The target is an acyl carrier protein from Actinomycetes.

Target sequence: MKAIDLDSLIEILIEHGERDEDMDDELTAEQRDVPLADLGFDSLGVFNATVRISEQYGVEIPYDDVVQAKTLDDIVTVVNKTLATQGN

Starting minibinder: NEDDEEDARRVEIRLDFLEDIIEEVEKRIRRARERGLEEEAERLREQGEEIIDIFEDRIKIQFPNIKEDLREVVREAFESARRRLRRAR

Predicted structure:
């Protein structure tokens, strides 16, 4: 049914993710295994991003899973797991 | 028992996550005030209060049967977080 891919996640993060304003590079799919903290996302930024994703996809992403997500790939996995269990 | 211990661990993980978030809110508040952006600092404080409310509501929904000792720890953690936001400079 509904699924997020890495490019869609990156678009959401660019628009809504509250990345450290001192970062001056663009997020790219090549950074999928880079720790989120090294990409300029602190705990508040990650939390805000998951709220935006939850709103856009109509799901409630579990905080226990968000805490364990360390990379862009991890977030994609968590979101798709949530979509599979909460969606039709 | 095992269910009680697992619930306590899961609650503690959420409180730790909240603690990290509030620390980042405090840093952003201080940065905003150093730059003279008082309206932004107030928005950030309100955001932090809303986040605390969300965490509190979700813990009540997802862990409705935690023991009183753990419930008191949770209560104190939320009051501490709110106090930090009121005092953020």
């Amino acid at each position: 049914m509904k699924a997020i891919d890495l490019d869609s996640l990156i678009e959401i993060l660019i628009e809504h993710g509250e990345r450290d304003e001192d970062m001056d590079d663009e997020l790219t799919a090549e950074q999928r295994d880079v720790p989120l903290a090294d990409l300029g996302f602190d705990s508040l930024g990650v939390f805000n991003a998951t709220v935006r994703i939850s709103e856009q996809y109509g799901v409630e992403i579990p905080y226990d899973d968000v805490v364990q997500a360390k990379t862009l790939d991890d977030i994609v996995t968590v979101v798709n797991k949530t979509l599979a269990t909460q969606g039709n | 028992n095992e269910d009680d211990e697992e619930d306590a661990r899961r609650v503690e993980i959420r409180l730790d996550f909240l603690e990290d978030i509030i620390e980042e809110v405090e840093k952003r508040i201080r940065r905003a005030r150093e730059r003279g952006l008082e309206e932004e600092a107030e928005r950030l404080r309100e955001q932090g209060e809303e986040i605390i409310d969300i965490f509190e509501d979700r813990i009540k929904i997802q862990f409705p049967n935690i023991k009183e000792d753990l419930r008191e720890v949770v209560r104190e953690a939320f009051e501490s977080a709110r106090r930090r936001l009121r005092r953020a400079r």

All structures and outcomes here came from model predictions, and none was measured in an experiment.

## Design 1: positions 20 and 55

D to L at position 20 and F to V at position 55 were flagged for a large predicted affinity loss. Binder D20 had only grazed target S43, while F55, on the second helix, had rested against target F47 and Y63. The variant could not be placed reliably. Shrinking F55 may have left those rings poorly covered, but neither substitution was tried alone.

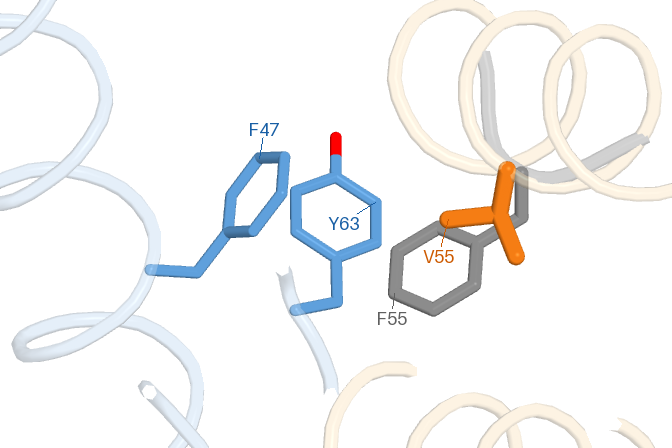
F55V overlaid on the earlier pose near target F47 and Y63, with the old side chain gray, the new one orange and target residues blue. The close-ups each come from a single predicted structure, whose polar contacts are dashed; the text follows the consensus of the predictions, so the two can differ.

## Design 2: position 13

With I to L at position 13, the binder was predicted to bind more tightly. On the first helix, I13 had touched only target V67, whereas L13 also reached D64 and Q68. Leucine branches farther from the backbone, which probably suited this surface. This became the incumbent.

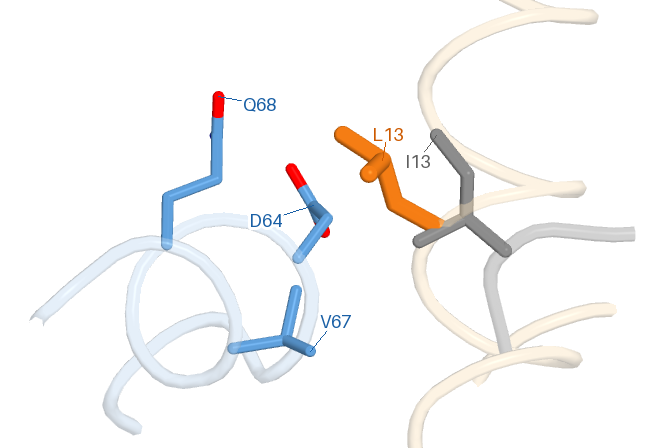
I13L beside target D64, V67 and Q68.

## Design 3: positions 13 and 54

Once L to F at position 13 and I to V at position 54 were made, expected binding fell far below the incumbent's. Binder V54 still met target Y63, but F13 kept only Q68, losing D64 and V67. Binder F17 also left target F47. The rigid ring at 13 was the likelier problem, though it was not isolated.

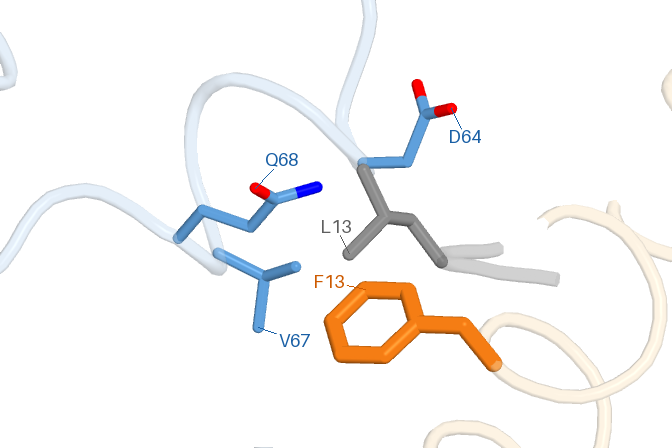
L13F beside target D64, V67 and Q68.

## Design 4: position 58

R to Y at position 58 drew a flag for a steep drop in predicted affinity. Binder R58 had lain against target E60 and Y63 and hydrogen-bonded to the I61 backbone. Tyrosine retained only E60, and binder L13 lost target V67. A stiff ring apparently could not follow the flexible arginine's path.

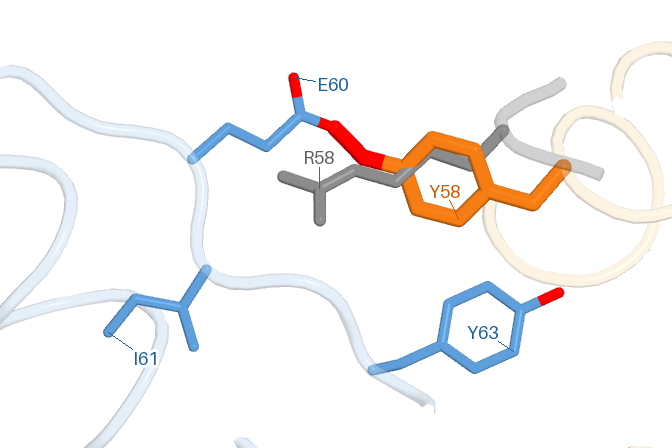
R58Y with target E60, I61 and Y63.

## Design 5: positions 10 and 17

With R to D at position 10 and F to Y at position 17, modelled binding was much weaker. Binder R10's salt bridge to target D64 gave way to neighbouring negative charges. Binder Y17 kept target F47, Y63, V66 and V67, but brought a hydroxyl into a greasy patch. Either change could have hurt.

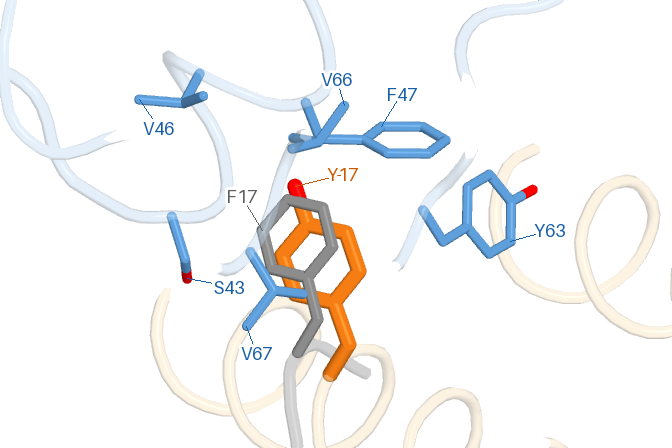
F17Y among target S43, F47, Y63, V66 and V67.

## Design 6: position 55

After F to Y at position 55, binding was expected to decrease sharply. No dependable pose emerged, although only a hydroxyl had been added. Binder F55's place against target F47 and Y63 probably offered neither room nor a partner for that polar group.

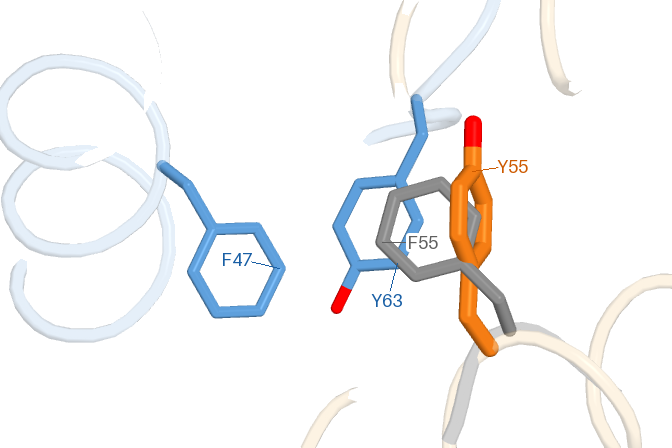
F55Y overlaid on the earlier pose beside target F47 and Y63.

## Design 7: positions 25 and 28

The flag on V to Y at position 25 and R to W at position 28 was a major predicted affinity loss. Both original binder residues had touched target L44, and R28 had formed salt bridges with target E18 and D42. The variant had no trustworthy placement. Added bulk and lost charge were both plausible causes.

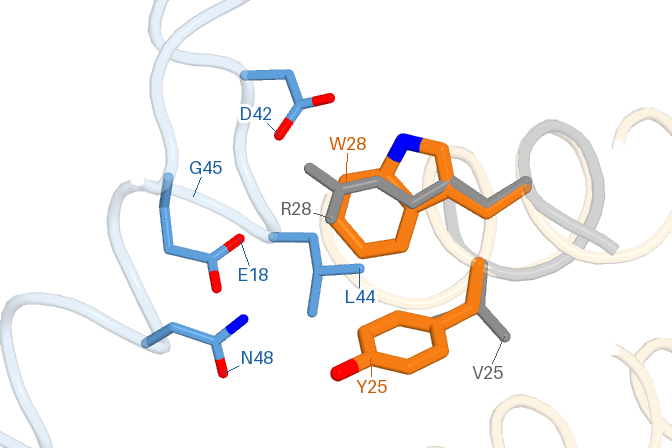
V25Y and R28W overlaid on the earlier pose near target E18, D42 and L44.

## Design 8: positions 16 and 62

With D to E at position 16 and Q to N at position 62, the binder appeared to hold more tightly in the model. The longer E16 reached target V67, where D16 had made no lasting contact. Binder N62 turned a glancing touch on target E60 into a hydrogen bond, and R58 gained a salt bridge there. The pair entered the incumbent with the credit undivided.

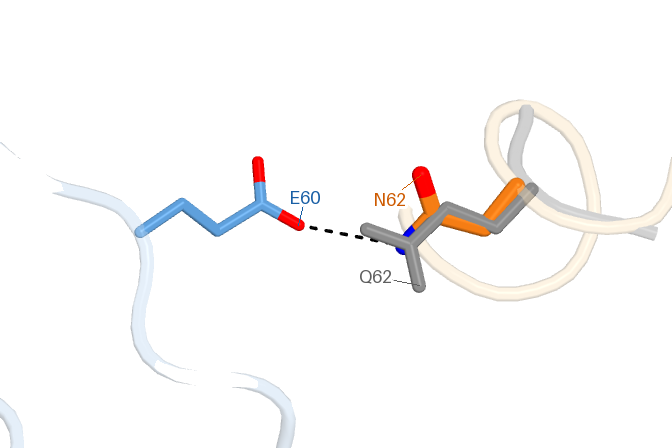
Q62N beside target E60.

## Design 9: positions 24 and 58

Once E to A at position 24 and R to Y at position 58 were combined, expected binding decreased. Binder A24 still touched target D42, without glutamate's repelling charge. Y58, however, lost arginine's hold on target E60 and Y63. Given design 4, tyrosine was the probable liability.

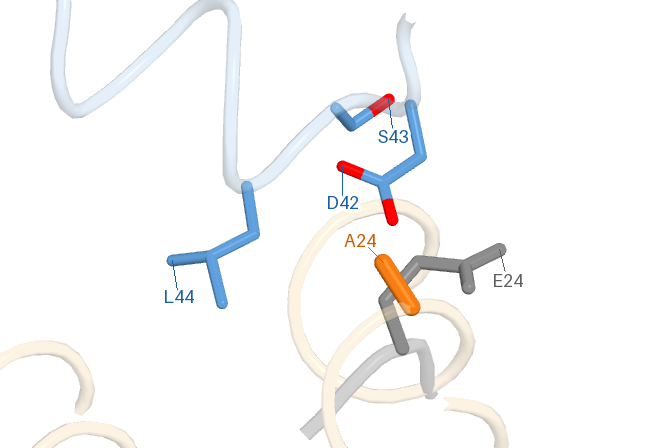
E24A near target D42, S43 and L44.

## Design 10: positions 47 and 54

Q to E at position 47 and I to V at position 54 were flagged as leaving predicted affinity about level. Binder residue 47 skimmed target L44 and N48 before and after, and V54 preserved the Y63 contact. Neither was adopted, but valine's apparent tolerance strengthened the case against F13 in design 3.

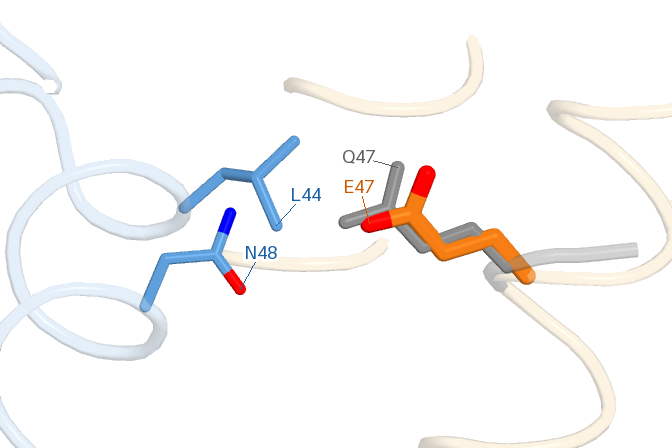
Q47E beside target L44 and N48.

## Design 11: position 14

With R to T at position 14, the binder was predicted to grip more tightly, and this became the incumbent. Threonine kept the contact with target Y63 but gave up arginine's salt bridge to D64. The contacts did not explain the gain, though a compact residue might have relieved crowding near binder R10.

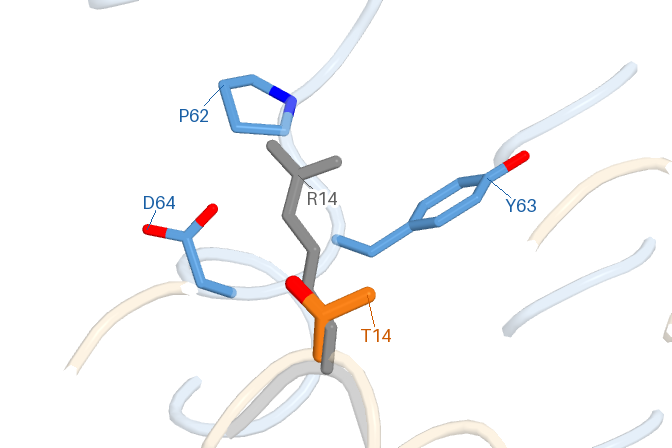
R14T near target P62, Y63 and D64.

## Design 12: position 67

After K to R at position 67, binding was expected to stay about level with the incumbent's. Neither side chain engaged the target steadily from this binder loop, and lysine stayed.

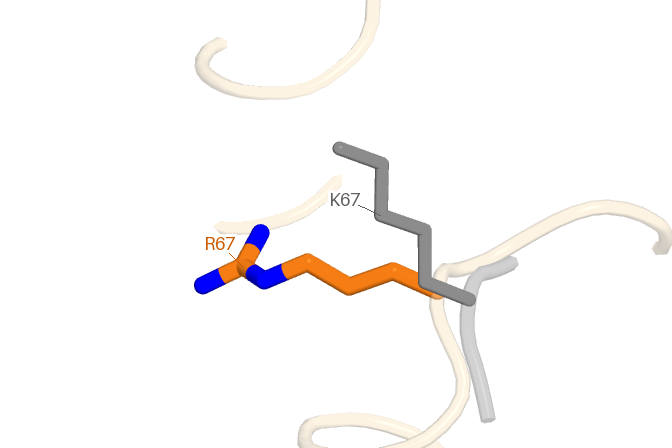
K67R, with no target residue close enough to draw.

## Design 13: positions 2 and 24

E to P at position 2 and E to A at position 24 were flagged for a predicted affinity gain. Binder position 2 had no stable target contact either way. A24 again removed a negative charge beside target D42, and binder R31 gained salt bridges to target D20 and D22, as in design 9. Reduced repulsion was the natural reading, although proline may have contributed. Both were carried forward.

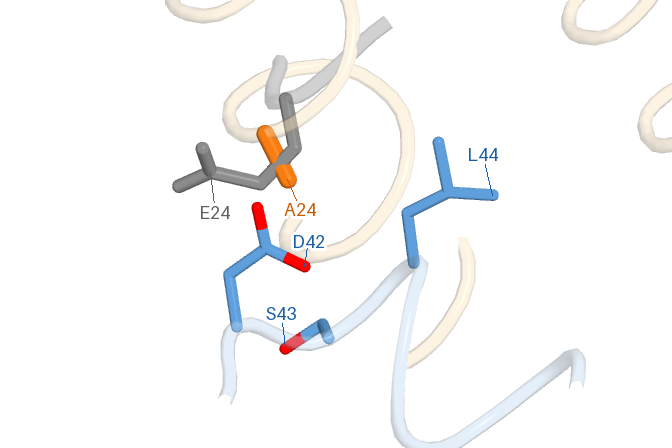
E24A beside target D42, S43 and L44.

## Design 14: position 58

With R to M at position 58, modelled binding was about as tight as before. Methionine lost the salt bridge to target E60 and the hydrogen bonds to I61 and Y63, yet still lay against Y63. Since tyrosine had fared poorly here, a flexible chain reaching Y63 seemed to matter more than charge. The incumbent kept arginine.

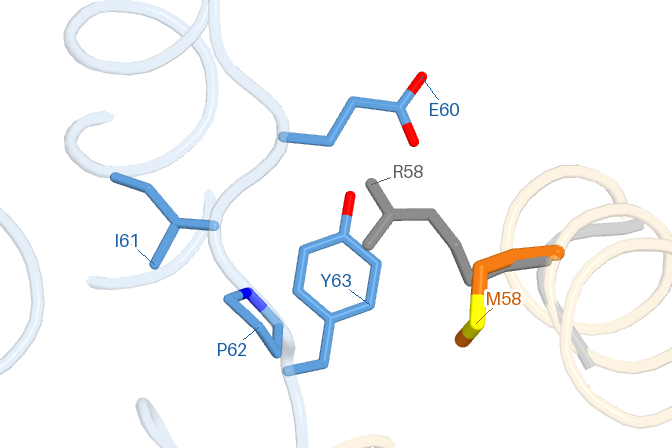
R58M with target E60, I61, P62 and Y63.

## Design 15: positions 14 and 47

Once T to K at position 14 and Q to L at position 47 were introduced, expected binding dropped heavily. Binder K14 traded target Y63 for a salt bridge to D64. L47 touched target E18 and L44 but lost glutamine's hydrogen bond to N48. Binder R10 and L13 lost contacts around D64, suggesting a shifted pose. The substitutions could not be separated, but a long cation at 14 again looked unhelpful.

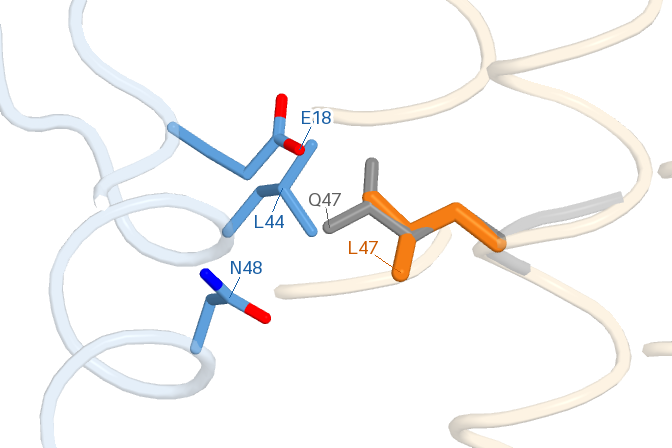
Q47L near target E18, L44 and N48, with the old binder overlaid on the new pose.

## Design 16: positions 16 and 47

The flag on E to D at position 16 and Q to H at position 47 was little change in predicted affinity. Binder D16 only brushed target V67, and H47 sat loosely by L44 and N48 without the hydrogen bond. Those contacts seemed dispensable, and the incumbent stood.

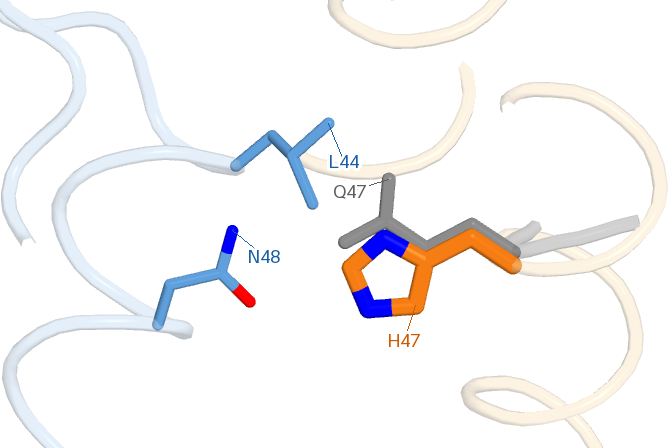
Q47H beside target L44 and N48.

## Design 17: positions 17 and 25

With F to L at position 17 and V to I at position 25, the binder was predicted to bind about as tightly. Binder L17 lost target F47 but kept Y63, V66 and V67, while I25 settled more firmly against L44. One may have offset the other, and neither was kept.

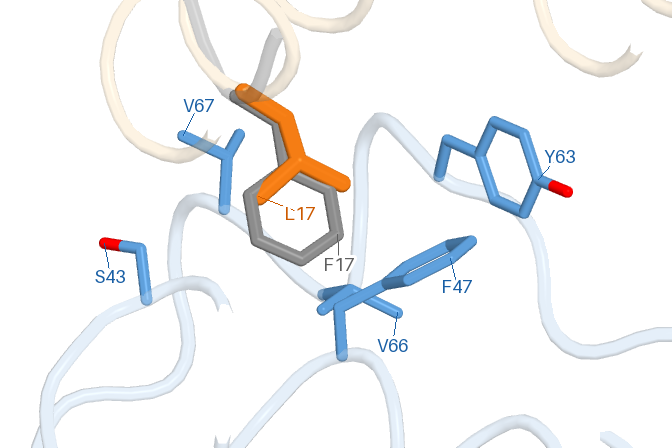
F17L among target F47, Y63, V66 and V67.

## The final binder

Design 13 was the best overall, with a confidently modelled interface and far better predicted binding than the start. It carried P2, L13, T14, E16, A24 and N62.

Final sequence: NPDDEEDARRVELTLEFLEDIIEAVEKRIRRARERGLEEEAERLREQGEEIIDIFEDRIKINFPNIKEDLREVVREAFESARRRLRRAR

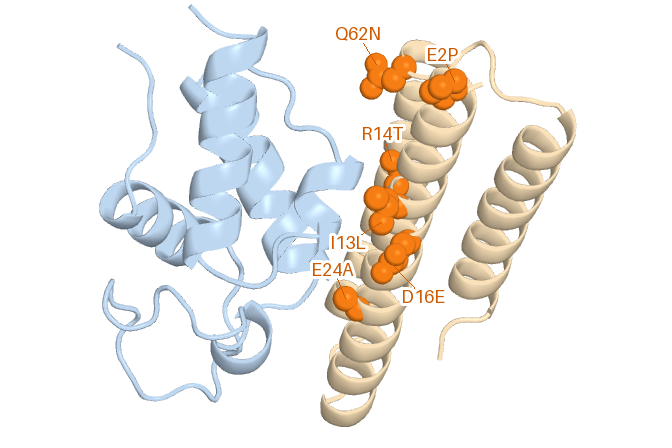
The final complex, with the target pale blue, the binder pale orange and side chains changed from the start as orange spheres.

The predictions favored a nonpolar core over target F47, Y63, V66 and V67, supplied by binder L13, F17, I21, I51, I54 and F55. Leucine did best at 13 and phenylalanine at 55, while slightly smaller hydrophobic residues at 17 and 54 were tolerated in paired substitutions.

Around that core, the favored design met the acidic target with arginines: binder R10 at target D64, R28 at E18 and D42, and R31 and R35 at the D20 to D22 loop. More salt bridges were not automatically better, since binder position 14 preferred threonine and 58 accepted methionine. Position 24 did well small and uncharged, and 47 tolerated several polar side chains.

The predictions argued against tyrosine at 55 or 58. On evidence from paired substitutions only, they also disfavored aromatic bulk at 13, 25 and 28, and acidic residues facing target D42 or D64.